A leucine in the middle of a helix marked this site on the target, a secreted endonuclease from Legionella. Side chains from two helices of the starting minibinder converged on it.

Target sequence: MLRFVVMAWAMFMLNSCAAHDERYYRLNPPELIDVMKACPEKQPRHLSCDELKPVFAEVSQMAYQLQINPQRFGSRILSLQEELGKQQALLEQNPNQPQLAADIEKKQQQLAELLAIVRWLEAPEG

Starting binder sequence: MSRKLKIRAVLFRIFKRMLRKNKGKNAESTLRFLMNMREDFLETSDDPEEIELLERMFREFMEVYDEVMRA

A model of the two together, with the target as the first chain:
């Protein structure tokens, strides 16, 4: 929704947001690849090419893992989903558990990152 | 559709695509994984509509499996 707020001007609408942090690139592998292809000649705005190198390495490793052992990758996804379901049920029973809520958010991010790899390698662009 | 089913749908789609792309490489281990995923869902779900959707996804995978293996 916010990505379409200003279509008439400003480069932020074309870039989705004003700031692209490490979390953003982990969830958007095609954009990370494009940025890394332009390194070092073209530096991204908020993170340097050197800061993105370890992110690129981790994303690339996950993509490689999906390609060489998709069944294990699928098992990681299913296991995270099952663990999240159990933790979410516990949080619903007693909502005043800030450590559990933080752990859930971390697992949701991990699951989202794995699904982003699947979407990237599933996409017809390749 | 429940989140549990949505994630399984994603896995059926990626495994179908990889089976075609790899020309059946690892076809038997892929089938074994999806059979186990199917059985686990059938044991843990009580929603007949979701069971039917999962069974359809498995049948669609099997159509691709047969196509790739016998083409």
């Amino acid at each position: 929704m916010l990505r379409f707020v200003v279509m008439a001007w400003a480069m932020f609408m074309l870039n989705s947001c004003a700031a692209h942090d490490e979390r953003y690139y982990r969830l958007n592998p095609p954009e990370l690849i494009d940025v890394m292809k332009a390194c070092p000649e073209k530096q991204p705005r908020h993170l340097s090419c050197d800061e993105l190198k370890p992110v690129f390495a981790e994303v690339s490793q996950m993509a490689y893992q999906l390609q060489i052992n998709p069944q294990r990758f699928g098992s990681r996804i299913l296991s995270l989903q099952e663990e999240l379901g159990k933790q979410q049920a516990l949080l619903e029973q007693n909502p005043n558990q800030p450590q559990l809520a933080a752990d859930i958010e971390k697992k949701q991010q991990q699951l989202a990152e794995l699904l982003a790899i699947v979407r990237w390698l599933e996409a017809p662009e390749g | 559709m429940s989140r549990k089913l949505k994630i399984r749908a994603v896995l059926f789609r990626i495994f179908k695509r990889m089976l075609r792309k790899n020309k059946g490489k690892n076809a038997e281990s892929t089938l074994r994984f999806l059979m186990n995923m199917r059985e686990d869902f059938l044991e843990t779900s009580d929603d007949p509509e979701e069971i039917e959707l999962l069974e359809r996804m498995f049948r669609e995978f099997m159509e691709v499996y047969d196509e790739v293996m016998r083409a």

That leucine was Leu78. Below, residues numbered 66 and higher belong to the target, and those with lower numbers to the binder. All structures and changes in binding were predicted, and none was measured. Each mutant was built on and compared with the baseline, the best design up to that point.

## Thr30 to Asn

Thr30, on the binder's second helix, hydrogen-bonded to the target's Gln71. After the change to Asn, the predicted affinity was much higher, and this mutant became the baseline.

Asn30 kept the bond, Ser29 formed another to Gln71, and Ile14 replaced Met18 against Leu66. The interface may have settled into a better fit, though the contacts alone did not reveal the cause.

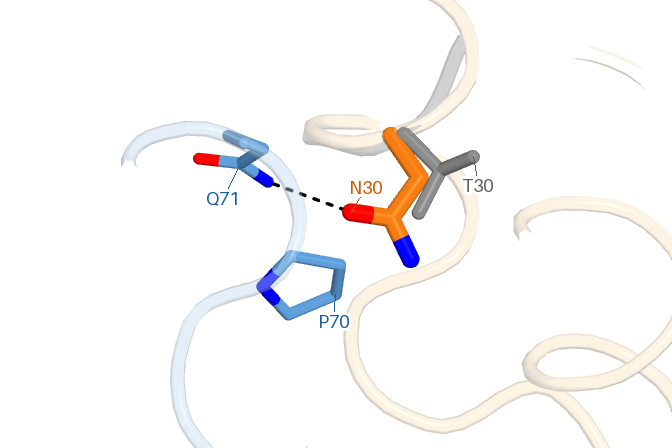
Thr30 to Asn near Pro70 and Gln71, with the old side chain gray, the new one orange and target residues blue. Only one of the repeated predictions is pictured each time, with dashes for its possible hydrogen bonds; some don't hold up in repeat predictions, and the text doesn't count them.

## Arg8 to His

In the baseline, Arg8 of the first helix lay against Leu78 and hydrogen-bonded to Gln81. Carrying His instead, the binder was predicted to attach far less firmly.

No reliable bound arrangement emerged. Arginine offers a long hydrocarbon stem and a polar tip, and histidine was probably too short to serve both partners.

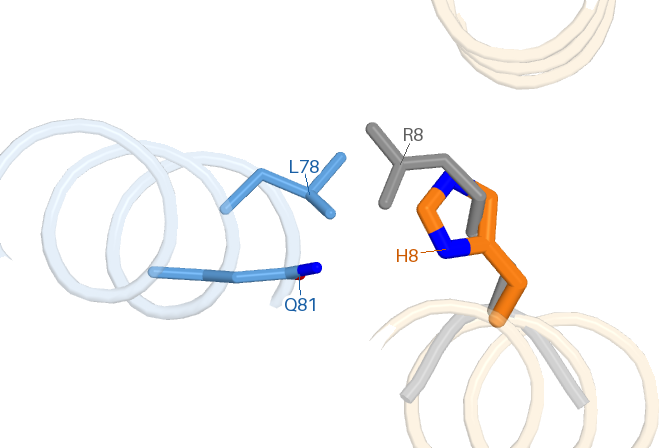
Arg8 to His, with the target's Leu78 and Gln81.

## Met37 to Gly

Met37 reached from the second helix to Leu78. The Gly mutant, set against the baseline, was a much weaker binder in the prediction.

Its position on the target was uncertain. Glycine removes the side chain and tends to destabilize helices, and either effect could have contributed.

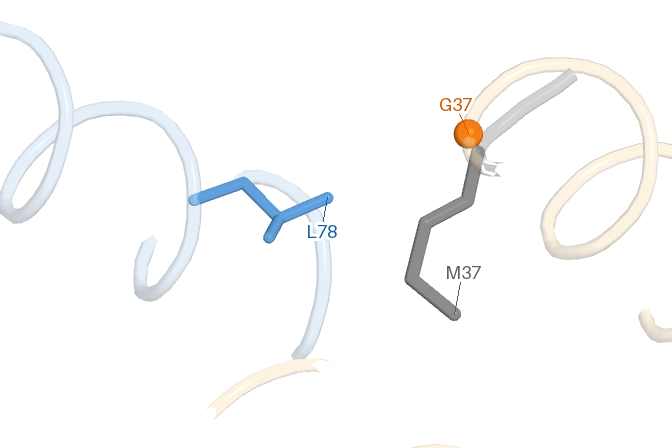
Met37 to Gly beside Leu78, with the mutant laid onto the earlier design's pose.

## Ile7 to Val

Ile7, on the first helix, rested against Gln81 and Leu115. The Val mutant lost much of its predicted affinity.

Val7 touched the same partners, while Ile14 lost contact with Leu66. These modest differences did not explain so large a drop.

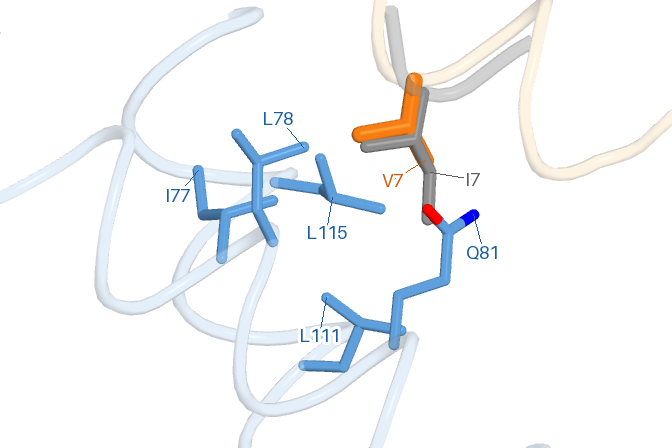
Ile7 to Val amid Ile77, Leu78, Gln81, Leu111 and Leu115.

## Lys4 to Tyr

Lys4, near the start of the first helix, leaned on Gln81. After the change to Tyr, the computed affinity was far lower.

The mutant could not be placed with confidence. A rigid ring may have fitted poorly where a flexible, charged chain had lain.

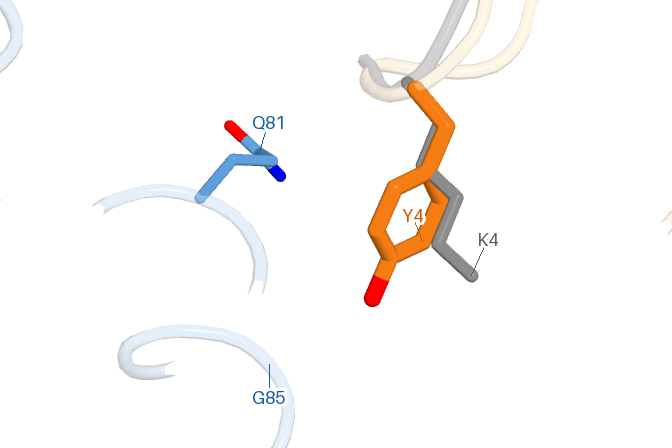
Lys4 to Tyr, with the target's Gln81 and Gly85.

## Ser29 to Ala

Ser29, on the second helix, hydrogen-bonded to Gln71. With Ala there, the binder was expected to attach more firmly, and the change joined Asn30 in the baseline.

Ala29 only grazed Gln71, so the serine's bond appeared dispensable. Exposed hydrogen bonds compete with water, and alanine's stronger preference for helices may have outweighed the loss.

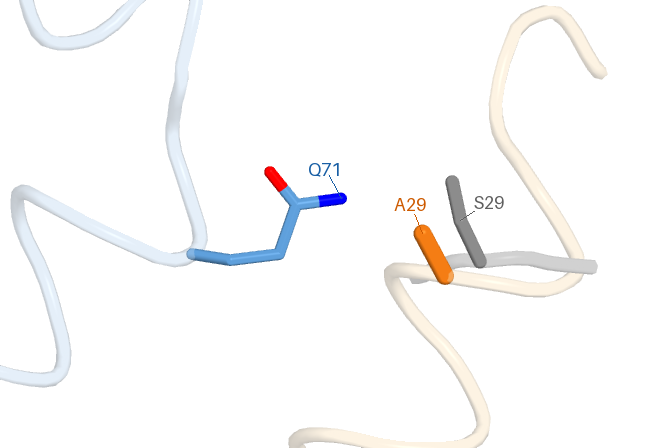
Ser29 to Ala beside the target's Gln71.

## Ile7 to Leu

Ile7 still lay against Gln81 and Leu115. Compared with the baseline, the Leu mutant was a far weaker predicted binder.

Leu7 kept both partners and added Ile77, but Arg8 came away from Leu78. Moving the side chain's branch point may have disturbed the neighboring packing at a cost the new contact could not repay.

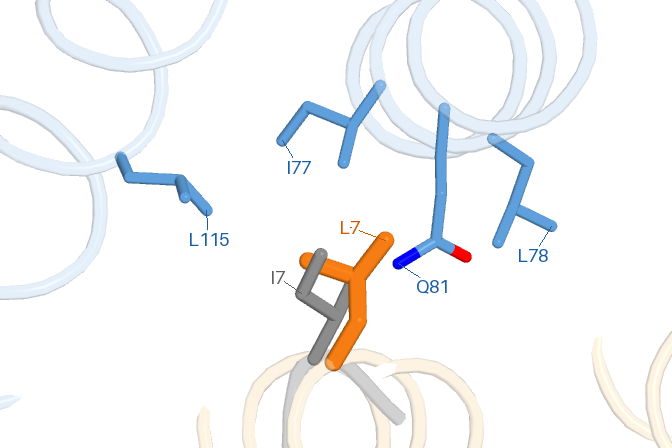
Ile7 to Leu amid Ile77, Leu78, Gln81 and Leu115.

## Arg8 to Asn

Arg8 spanned Leu78 and Gln81, hydrogen-bonding to the latter. The Asn mutant lost a great deal of computed affinity.

No dependable complex was obtained. Asparagine can donate hydrogen bonds but, like histidine, presumably lacked the reach.

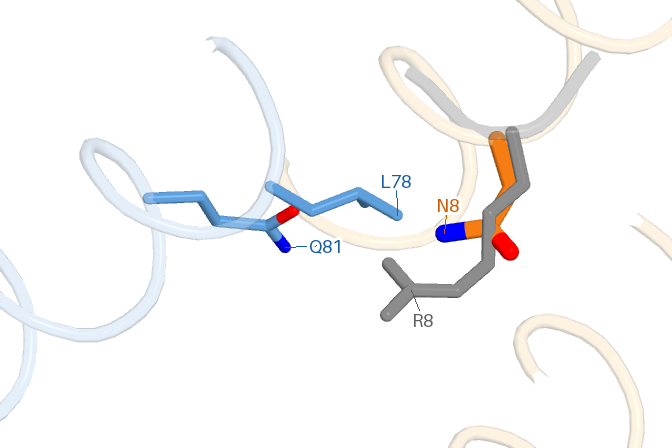
Arg8 to Asn, with the target's Leu78 and Gln81.

## Arg13 to Tyr

Arg13, on the first helix, lay against Glu122 and formed a salt bridge with it. After the change to Tyr, the predicted affinity fell sharply.

The binding geometry became uncertain. Neutral tyrosine cannot form a salt bridge, which suggested that a positive charge mattered opposite this glutamate.

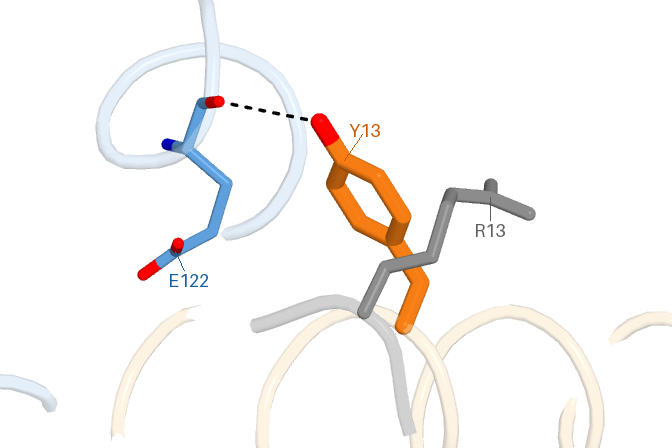
Arg13 to Tyr beside the target's Glu122.

## Val10 to Leu

Val10, on the first helix, touched Val118. Carrying Leu, the binder was predicted to hold the target more firmly, and this change was also carried forward.

Leu10 kept Val118 and extended to Arg119 and Glu122. The longer side chain probably covered the nonpolar stems of these charged residues, and leucine also suits a helix better than valine does.

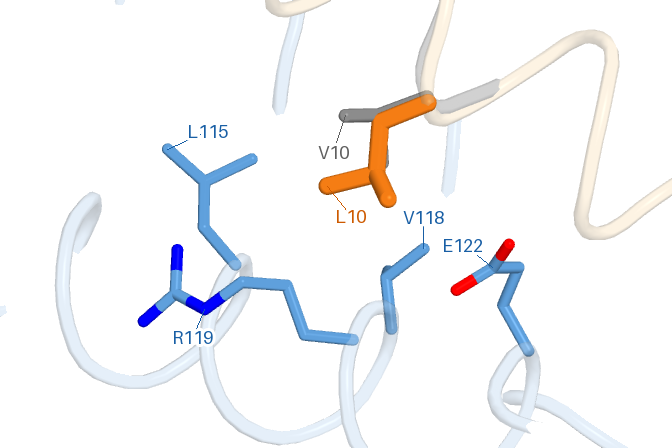
Val10 to Leu near Leu115, Val118, Arg119 and Glu122.

## Arg8 to Phe

Arg8 retained its contact with Leu78 and its bond to Gln81. The Phe mutant was a much weaker binder than the baseline in the model.

It had no well-defined placement. A phenyl ring could in principle cover leucine, but offers glutamine no comparable hydrogen bond. With His and Asn, this suggested a need for length and polarity together.

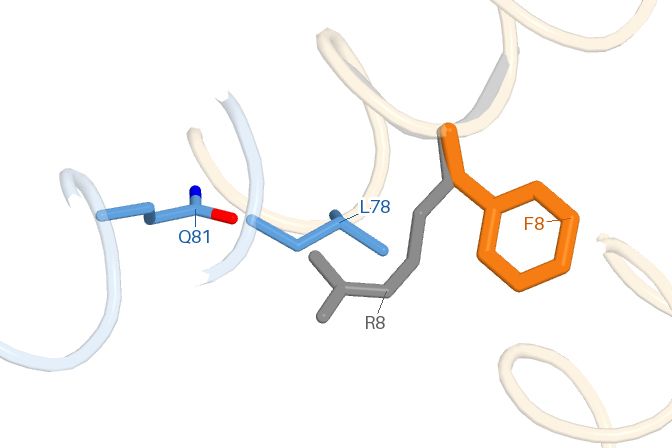
Arg8 to Phe near Leu78 and Gln81, with the mutant laid onto the earlier design's pose.

## Leu11 to Arg

Leu11, on the first helix, sat against Leu78. The Arg mutant suffered a large loss of predicted affinity.

Its bound arrangement was unreliable. The change likely forced a charge into a hydrophobic contact, with little water to stabilize it.

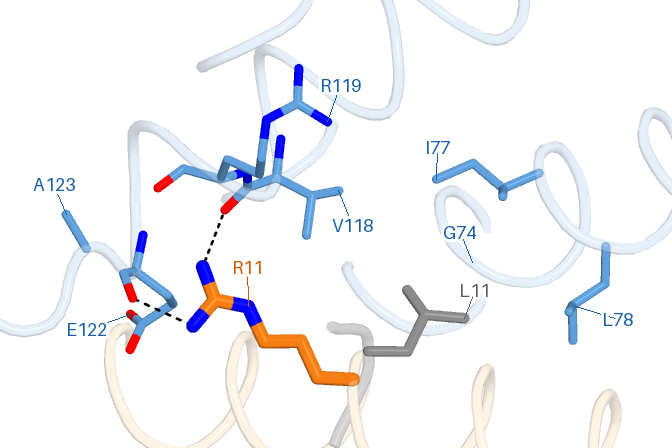
Leu11 to Arg amid Gly74, Ile77, Leu78, Val118, Arg119, Glu122 and Ala123.

## Ile7 to Thr

Ile7 contacted Gln81 and Leu115 as before. After the change to Thr, the expected affinity was about the same, and the baseline kept Ile.

Thr7 lost Leu115 but stayed against Gln81 and hydrogen-bonded to it. That bond may have compensated for reduced packing, an option unavailable to the similarly sized valine.

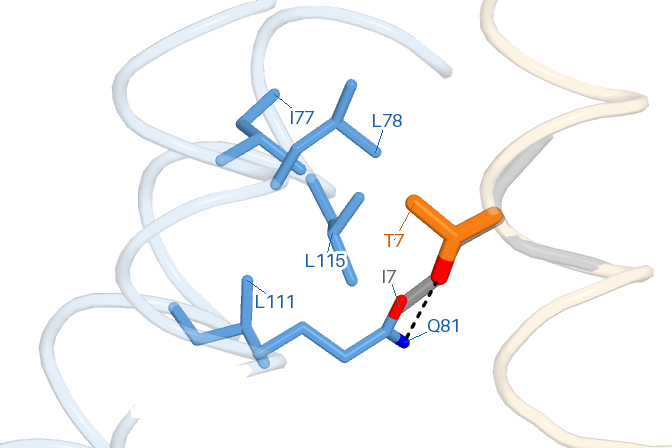
Ile7 to Thr amid Ile77, Leu78, Gln81, Leu111 and Leu115.

## Asn30 to Ser

Asn30 hydrogen-bonded to Gln71. With Ser, the binder was predicted to attach about as firmly, so Asn stayed.

Ser30 made the bond too. Since the original threonine had also made it, the bond could not explain the preference for Asn or Ser. Threonine's branching next to the backbone may have been awkward here.

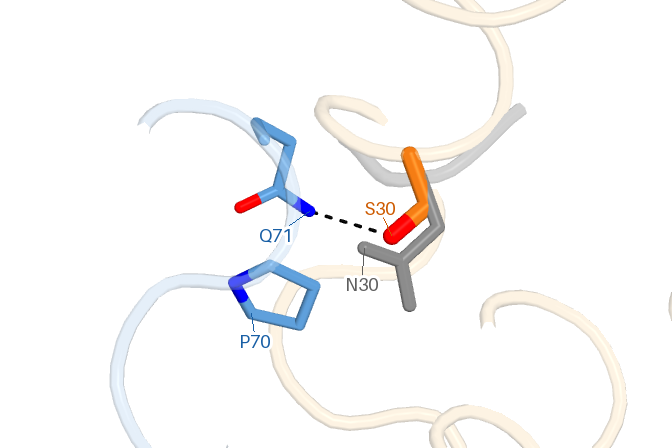
Asn30 to Ser near Pro70 and Gln71.

## Asn26 to His

Asn26, in a binder loop, just brushed Gln71. The His mutant was a roughly equivalent predicted binder, and the baseline stood.

His26 made similarly faint contact, so this peripheral position probably contributed little.

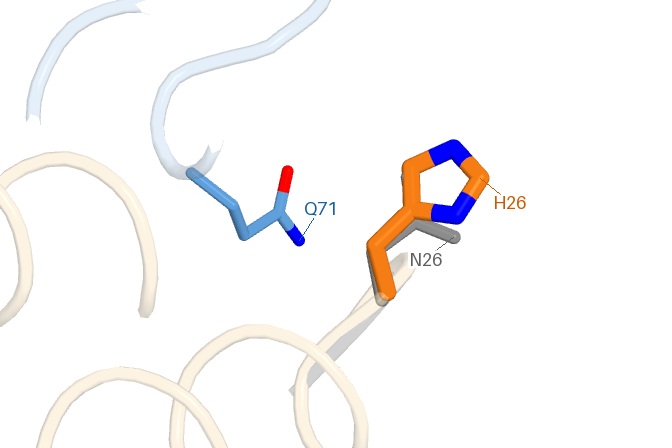
Asn26 to His beside the target's Gln71.

## Ile7 to Trp

Ile7 was nestled against Gln81 and Leu115. The Trp mutant lost much of its computed affinity.

No trustworthy placement was found. The bulky indole was probably too large for a spot where even leucine had fitted poorly.

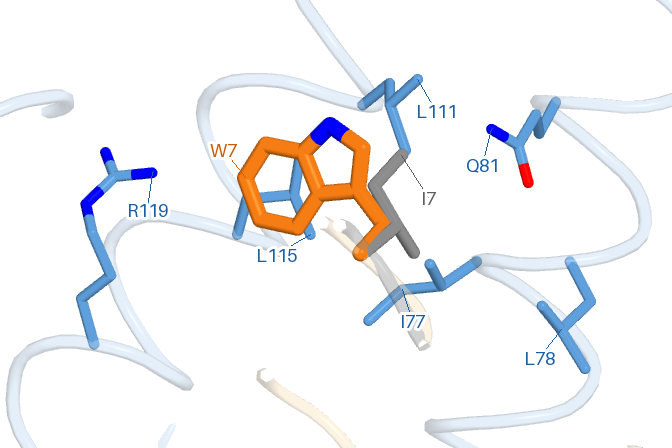
Ile7 to Trp amid Ile77, Leu78, Gln81, Leu111, Leu115 and Arg119, with the mutant laid onto the earlier design's pose.

## What the target wanted

The best design combined Thr30 to Asn, Ser29 to Ala and Val10 to Leu. It was predicted to bind far better than the starting design, through a confidently modelled interface.

Final binder sequence: MSRKLKIRALLFRIFKRMLRKNKGKNAEANLRFLMNMREDFLETSDDPEEIELLERMFREFMEVYDEVMRA

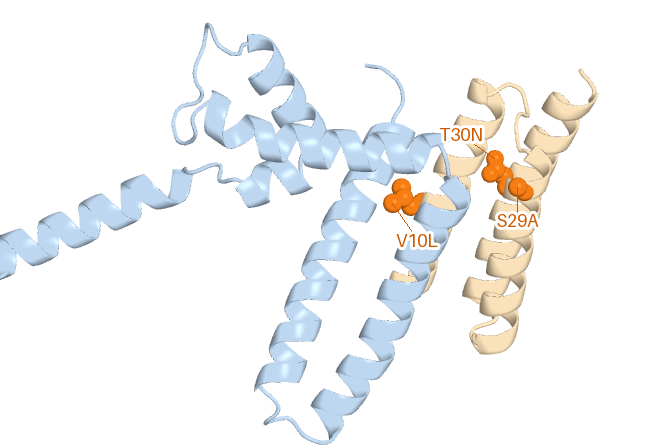
The final complex, with the target pale blue, the binder pale orange and side chains that differ from the start as orange spheres.

Around the target's Leu78 and Gln81, the predictions favored hydrophobic Leu11 and Met37, long and polar-tipped Arg8, and flexible Lys4. Position 7 accepted isoleucine or hydrogen-bonding threonine. Toward Val118 and Glu122, they favored leucine at position 10 and positively charged Arg13. Near Gln71, they preferred Asn or Ser at 30 and Ala at 29. Ile14, Phe15, Arg17, Met18 and Phe33 also lined the interface, but were never varied.

The changes to avoid, according to the predictions, were aromatic rings at 4, 7, 8 or 13, Val or Leu at 7, a short amide at 8, a charge at 11 and glycine at 37.